The binder covers a patch of 5-hydroxyisourate hydrolase built mostly from beta strands, with loops around its edges. Leucine side chains offer nonpolar surface there, while serine, histidine and exposed backbone offer hydrogen bonds. The binder is a nanobody of 117 residues. All structures and binding outcomes here are computed predictions, and none has been measured in the lab.

Target sequence: MISTHILDTNLGKPAAQVEVKLFHAATHELIATAITNQDGRVSDFGIKNLGKGAYQLEFEVAPYFSSQQIKTFFPRVCIQFFIEDTNQHYHIPLLISPFAYSTYRGS

Starting nanobody: EVQLVESGGGLVQPGGSLTLSCAASGFTISNYMMAWYRQAPGKKRELVAYILDNGDTLYMKSVKGRFTISRDNAKNSVYLQMNSLRAEDTAVYYCAAIELETFRFYWGQGTLVTVSS

Co-folded model of the target and the binder:
Amino acid sequence: MISTHILDTNLGKPAAQVEVKLFHAATHELIATAITNQDGRVSDFGIKNLGKGAYQLEFEVAPYFSSQQIKTFFPRVCIQFFIEDTNQHYHIPLLISPFAYSTYRGS
Amino acid sequence: EVQLVESGGGLVQPGGSLTLSCAASGFTISNYMMAWYRQAPGKKRELVAYILDNGDTLYMKSVKGRFTISRDNAKNSVYLQMNSLRAEDTAVYYCAAIELETFRFYWGQGTLVTVSS
């Protein structure tokens, strides 16, 4: 299954209320939408069966920063990743600031 | 008990250099993101730099090219090399350890850096 966790490194706290969308990478077909909770998490997207292939998460970071009256370089952040073992959990964390971000394969 | 202890702060002239150290105890830093934050008088605490467990780094725009964060997992320590120091770098510098799975923060008590002629 797929999960994410967003840390606002500018403030040193979780990024709550960020809209996150999951797509098939090749077709851009929308699979699911979710919003991060108070801990900055989406624990799952409510999707039970995902096949092997490439997927994309899109993080709507601009509304998040604009609600704080902070300008950001990024309208959104897009992270593509492969699912090769459909029985694994895929955790894709995002570290954001107004002008930079990092991601890594989480546990 | 988890502790982070910063050292190496002090008074330095503009253009000078300092090395900050942060020694961790009560846990091993190998699976943690490590970061330096700073707080100038009357301002909010701001990120300076971080280093992930795999060694990847990120720097704030104002310090990139002048500051270098590094980690030594064998010594359970993280460092901040500060070069070409400016008056606006004057702040209390805090070491932070961040659990990558939870984003829980552990903070040091801080070390003061004063850049003044």

Residues are numbered sequentially along each chain, without an antibody numbering scheme. At the start, the binder's CDR3 loop lays Phe103 across target His5, Ile6, Leu7 and Leu95, with Phe105 against target Leu7 and Gly12. In CDR2, Tyr50 rests on target Thr9 and Leu95 and hydrogen bonds to target Ser102. Met33 in CDR1 and the framework residues Tyr37 and Leu47 extend the footprint.

Each round makes substitutions in the incumbent, the best nanobody so far.

## Round 1: Positions 52, 58 and 102

Is Leu52Val/Leu58Val/Thr102Asn worth making?

Prediction: Probably not; binding is expected to fall sharply. In the incumbent, Leu58 sits against target Ala100, Leu52 grazes target Leu95 and Tyr104, and Thr102 brushes target His5 and Arg41. The variant cannot be placed reliably. The shorter valines may pull CDR2 out of reach, but no single substitution can be blamed.

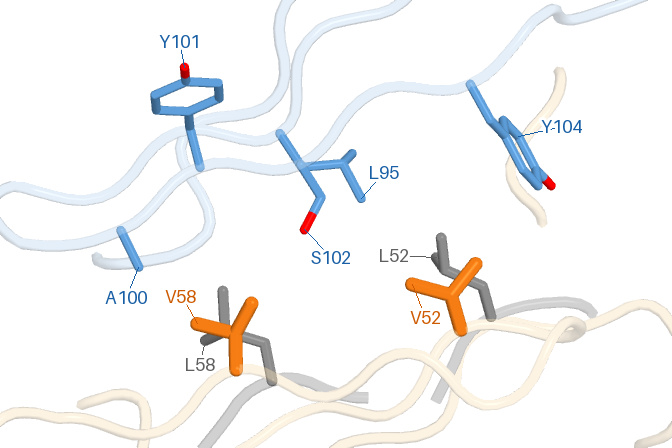
Leu58Val and Leu52Val, with old side chains in gray, new ones in orange, and target residues including Leu95, Ala100 and Tyr104 in blue. Throughout, dashed lines are the polar contacts of just the one model drawn; the discussion ignores those that don't recur across predictions.

## Round 2: Position 98

How would you describe the impact of Ile98Thr on binding?

Prediction: Strongly negative, most likely. Ile98 in CDR3 only skims target Leu7, yet with threonine no dependable binding arrangement emerges. So light a contact hardly explains the loss; perhaps the nonpolar isoleucine supports the loop's shape.

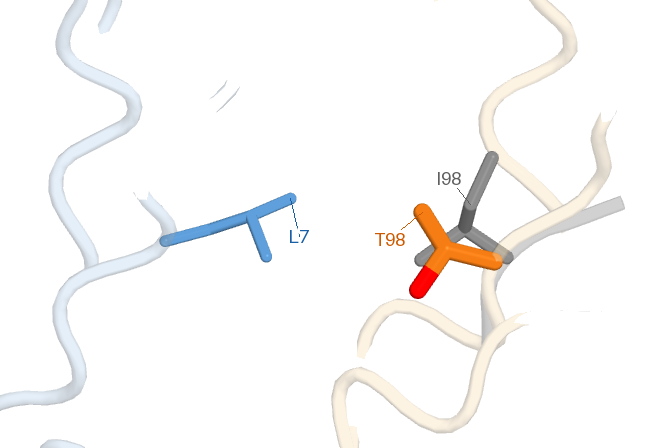
Ile98Thr beside target Leu7.

## Round 3: Position 105

Does Phe105Tyr give better affinity than the incumbent has?

Prediction: Yes, modelled affinity improves, and the substitution is carried forward. Tyrosine keeps the ring against target Leu7 and Gly12, with no hydrogen bond to the target seen for its hydroxyl. Binder Met33 now reaches target Leu7, while binder Tyr37 loses its packing with target Gly12. A subtle resettling of the interface may account for the gain.

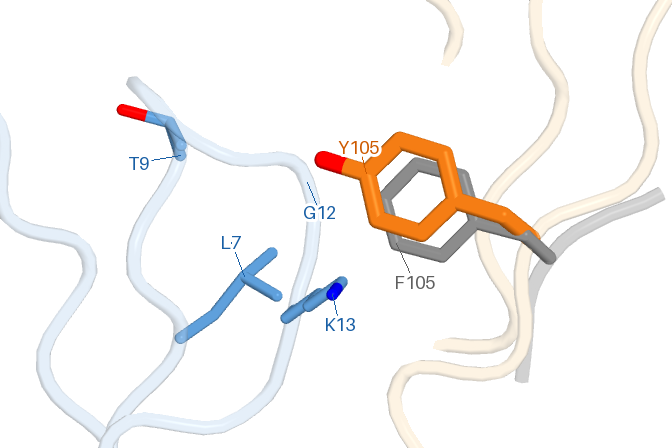
Phe105Tyr with target Leu7, Thr9, Gly12 and Lys13.

## Round 4: Position 50

Following Tyr50His, how does the binder compare with the incumbent?

Prediction: It is expected to bind far worse. Tyr50 lies against target Thr9, Leu95 and Ser102 and hydrogen bonds to that serine. Histidine makes only glancing contact with Leu95 and Ser102, the binder shifts, and its Met33 leaves target Leu7. The smaller ring seems too short to supply both the packing and the bond.

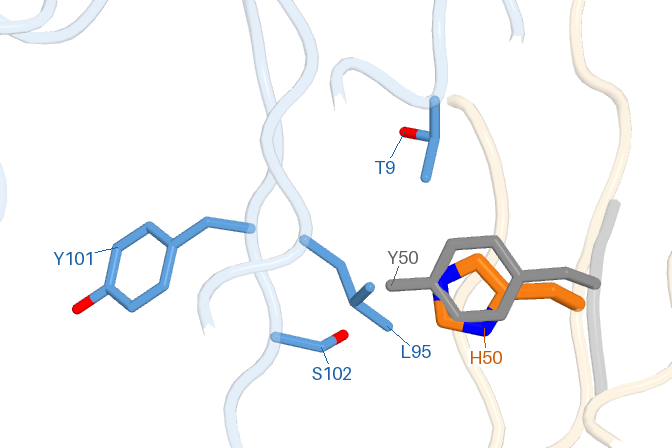
Tyr50His with target Thr9, Leu95 and Ser102.

## Round 5: Positions 50, 58 and 105

Does the Tyr50Trp/Leu58Phe/Tyr105Leu variant retain less affinity than the incumbent?

Prediction: Yes, its computed affinity is much lower, with no credible docking arrangement. The substitutions remove the hydroxyl that bonds to target Ser102, add bulk beside target Ala100, and take the aromatic ring off target Leu7 and Gly12. Any of these could contribute.

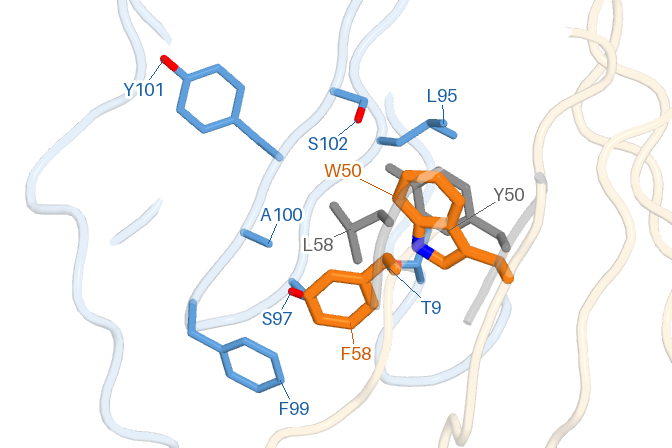
Tyr50Trp and Leu58Phe near target Thr9, Leu95, Ala100 and Ser102.

## Round 6: Positions 100 and 105

Does Leu100Met/Tyr105Leu undermine what the incumbent does well?

Prediction: Yes, modelled binding weakens. In CDR3, Met100 preserves leucine's packing against target Tyr104 and adds a backbone hydrogen bond to it, and binder Leu47 gains contact with target Thr9. Binder Leu105, however, keeps target Gly12 while losing Leu7. That loss is a plausible cause, though the two substitutions are not separated.

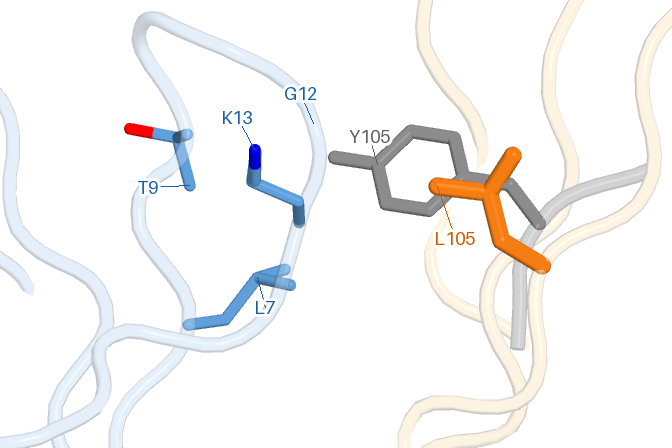
Tyr105Leu with target Leu7 and Gly12.

## Round 7: Position 98

Is Ile98Leu a worthwhile swap?

Prediction: Probably not; a large drop in binding is expected. Leucine meets target Leu7 more fully than isoleucine does, and binder Phe103 picks up target Pro93. But binder Met33 loses target Leu7 and Leu95, and binder Glu101 loses its backbone hydrogen bond to target Arg41. Merely moving a side chain's branch point appears to unsettle its neighbors.

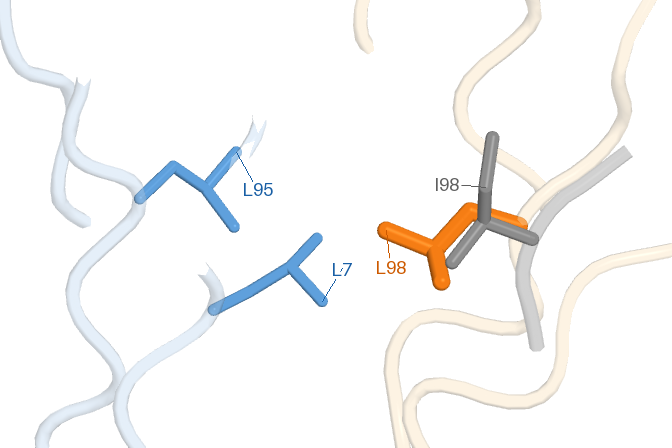
Ile98Leu near target Leu7 and Leu95.

## Round 8: Positions 50, 98 and 102

What is the impact of Tyr50Leu/Ile98Leu/Thr102Asn on binding?

Prediction: Most likely very negative, and the binder's placement becomes uncertain. Leucine at position 50 cannot reproduce tyrosine's hydrogen bond to target Ser102, and Ile98Leu already fares badly alone. The effect of asparagine, near target His5 and Arg41, cannot be disentangled.

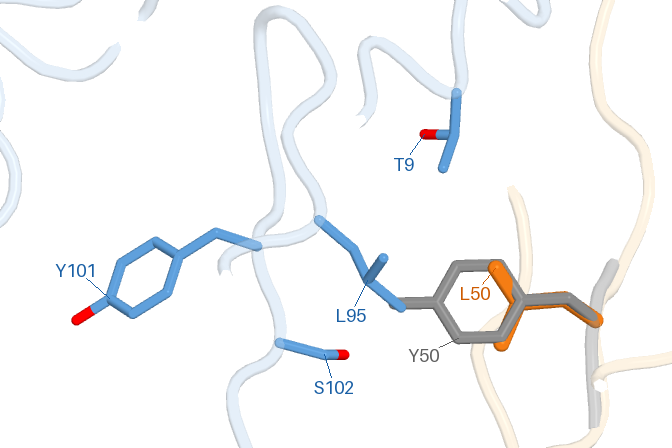
Tyr50Leu, overlaid on the earlier design's pose, with target Thr9, Leu95 and Ser102.

## Round 9: Positions 50 and 101

Does Tyr50Leu/Glu101Pro improve on the incumbent's affinity?

Prediction: No, computed affinity is far poorer, and no trustworthy complex forms. The ring covering target Thr9 and Leu95 is again removed. Proline also restricts the backbone and lacks an amide hydrogen, just where CDR3 makes a backbone hydrogen bond to target Arg41. Either change, or both, may be responsible.

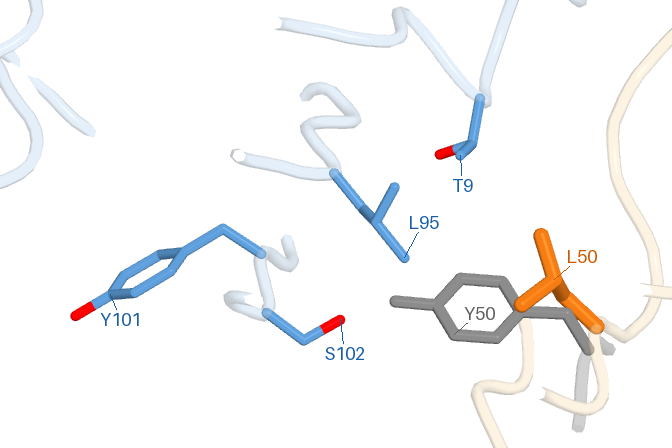
Tyr50Leu near target Thr9, Leu95, Tyr101 and Ser102.

## Round 10: Position 105

After Tyr105Thr, how does binding compare with the incumbent's?

Prediction: It is modelled as weaker. Tyrosine spans target Leu7 and Gly12, whereas threonine just brushes Gly12. Binder Ile98 makes closer contact with target Leu7, apparently without making up the difference. Together with round 6, this suggests that position 105 needs a ring's reach to cover that leucine.

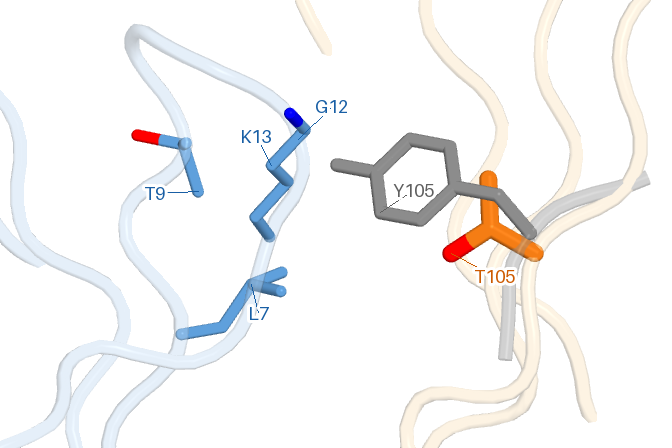
Tyr105Thr with target Leu7 and Gly12.

## Round 11: Position 103

Does the Phe103Trp variant hold less affinity than the incumbent?

Prediction: Yes, far less is expected. Tryptophan keeps phenylalanine's contacts with target His5, Ile6, Leu7 and Leu95, reaches Pro93 and hydrogen bonds to His5. Binder Leu52 also settles against target Tyr104. These added contacts do not explain the decline, although the larger ring may be an awkward fit.

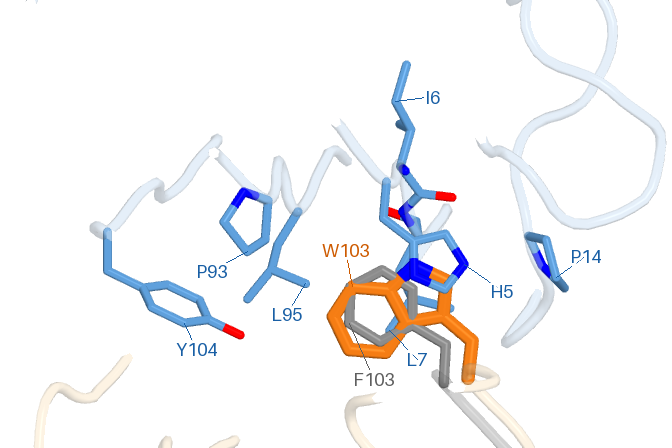
Phe103Trp among target His5, Ile6, Leu7, Pro93 and Leu95.

## Round 12: Positions 100 and 102

Does Leu100Phe/Thr102Lys undercut the incumbent's hold on the target?

Prediction: Yes, modelled binding suffers badly, leaving no reliable picture of the new contacts. A rigid ring replaces the leucine lying against target Tyr104, and a long, positive side chain replaces the threonine beside target His5 and Arg41. Crowding and charge repulsion are both possible, but neither is isolated.

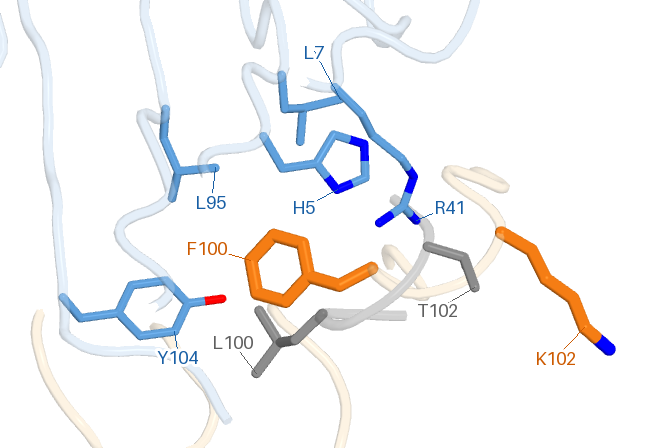
Leu100Phe and Thr102Lys with target His5, Arg41 and Tyr104.

## Round 13: Positions 50, 103 and 105

Would Tyr50Leu/Phe103Lys/Tyr105Gly be worth adopting?

Prediction: Probably not; binding is expected to drop steeply, and the binder finds no convincing position. The incumbent's aromatic rings at these sites together cover target Leu7, Leu95 and their surroundings. A smaller leucine, a charged lysine and a glycine probably leave much of that nonpolar surface without a partner.

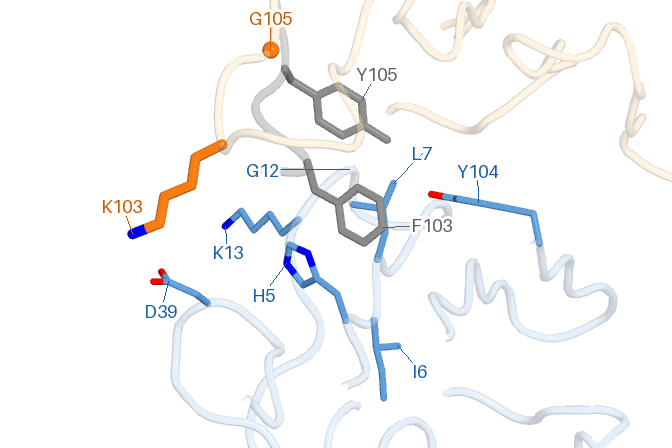
Phe103Lys and Tyr105Gly, overlaid on the earlier design's pose, with target His5, Ile6, Leu7 and Gly12.

## Round 14: Positions 53, 54 and 101

How would you describe the effect of Asp53Pro/Asn54Ser/Glu101Lys on binding?

Prediction: Positive, most likely, and all three substitutions join the incumbent. CDR2 positions 53 and 54 make no lasting contact with the target before or after. Binder Lys101 keeps the hydrogen bond to target Arg41, which runs through the backbone and so can survive a charge reversal. The contacts leave the gain unexplained; a stiffer CDR2 or the removal of negative charge might contribute.

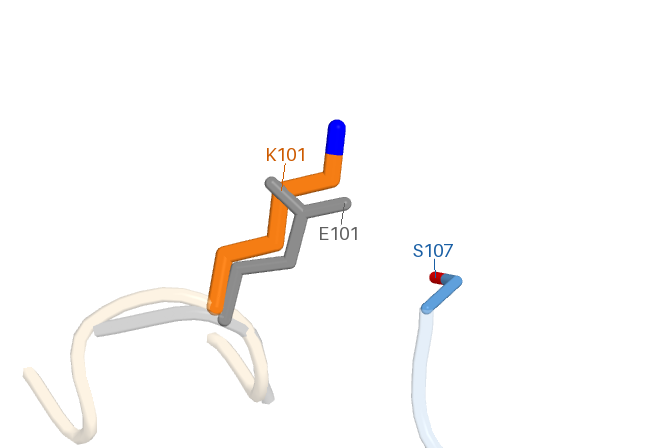
Glu101Lys near target Ser107.

## Round 15: Positions 56 and 58

Does Asp56Arg/Leu58Val give better affinity than the incumbent has?

Prediction: Yes, computed affinity rises, and both substitutions are kept. In CDR2, Asp56 has no consistent target contact, but the longer arginine hydrogen bonds to the backbone of target Tyr101 and both bonds to and lies against target Ser102. Val58 trades leucine's packing with target Ala100 for light touches on Ala100 and Ser102, while binder Leu52 closes onto target Leu95. Arginine's new bonds are an appealing explanation, though it is never tested alone.

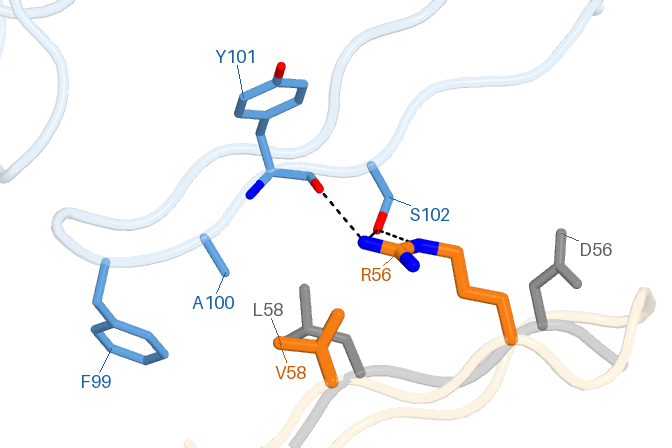
Asp56Arg and Leu58Val with target Phe99, Ala100, Tyr101 and Ser102.

## Round 16: Positions 52 and 103

Following Leu52Gly/Phe103Val, how does the binder stand against the incumbent?

Prediction: It is expected to bind much worse, with no well-defined position on the target. Glycine removes the side chain resting on target Leu95, and valine is probably too short to span target His5, Ile6, Leu7 and Leu95 as phenylalanine does. Both take away nonpolar bulk, and their shares of the loss are unknown.

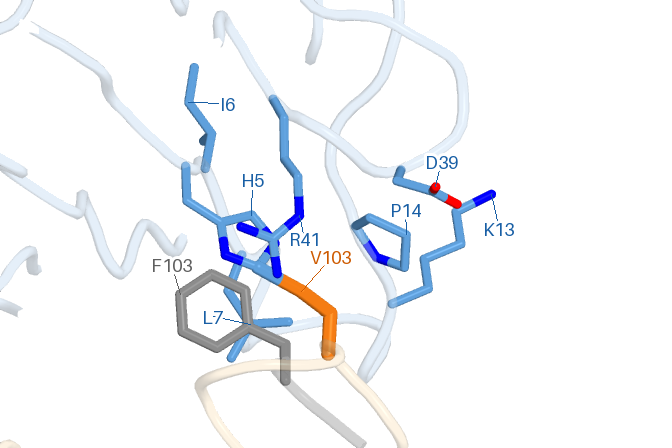
Phe103Val near target His5, Ile6 and Leu7.

## What the predictions favor

The best design is the incumbent from round 15, carrying Asp53Pro/Asn54Ser/Asp56Arg/Leu58Val/Glu101Lys/Phe105Tyr. It is predicted to bind far better than the starting nanobody, and its interface is modelled with confidence.

Final nanobody: EVQLVESGGGLVQPGGSLTLSCAASGFTISNYMMAWYRQAPGKKRELVAYILPSGRTVYMKSVKGRFTISRDNAKNSVYLQMNSLRAEDTAVYYCAAIELKTFRYYWGQGTLVTVSS

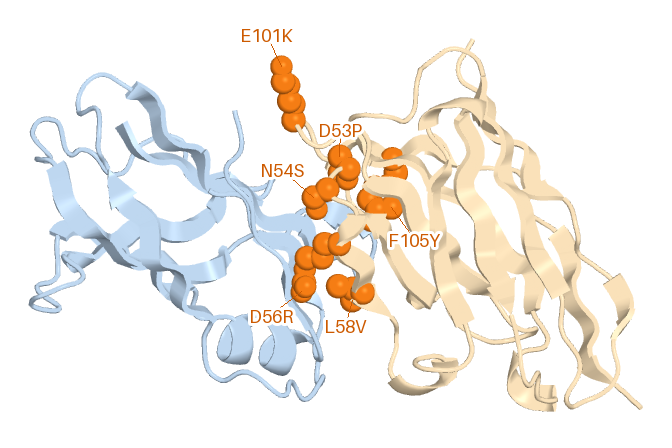
The whole final complex, with the target in pale blue, the binder in pale orange, and side chains that differ from the start as orange spheres.

The predictions favor a binder that covers target Leu7 and Leu95 with aromatic rings of particular sizes. That means phenylalanine at binder position 103, tyrosine at 105, and tyrosine at 50, where it also hydrogen bonds to target Ser102. Binder Met33 and Leu52 fill out this nonpolar center, Leu100 covers target Tyr104, and position 98 does best as isoleucine despite its light contact.

Around that center, the favored design makes hydrogen bonds from binder Tyr37 to target Thr9, from the backbone at binder position 101 to target Arg41, and from binder Arg56 to target Tyr101 and Ser102. Binder positions 53, 54, 56, 58 and 101 accept change, although their predicted gains come only in groups.

The substitutions to avoid, on these predictions, are histidine at 50, threonine or leucine at 98, tryptophan at 103, a small side chain at 105, and combinations that strip rings or nonpolar bulk from over the target's two leucines.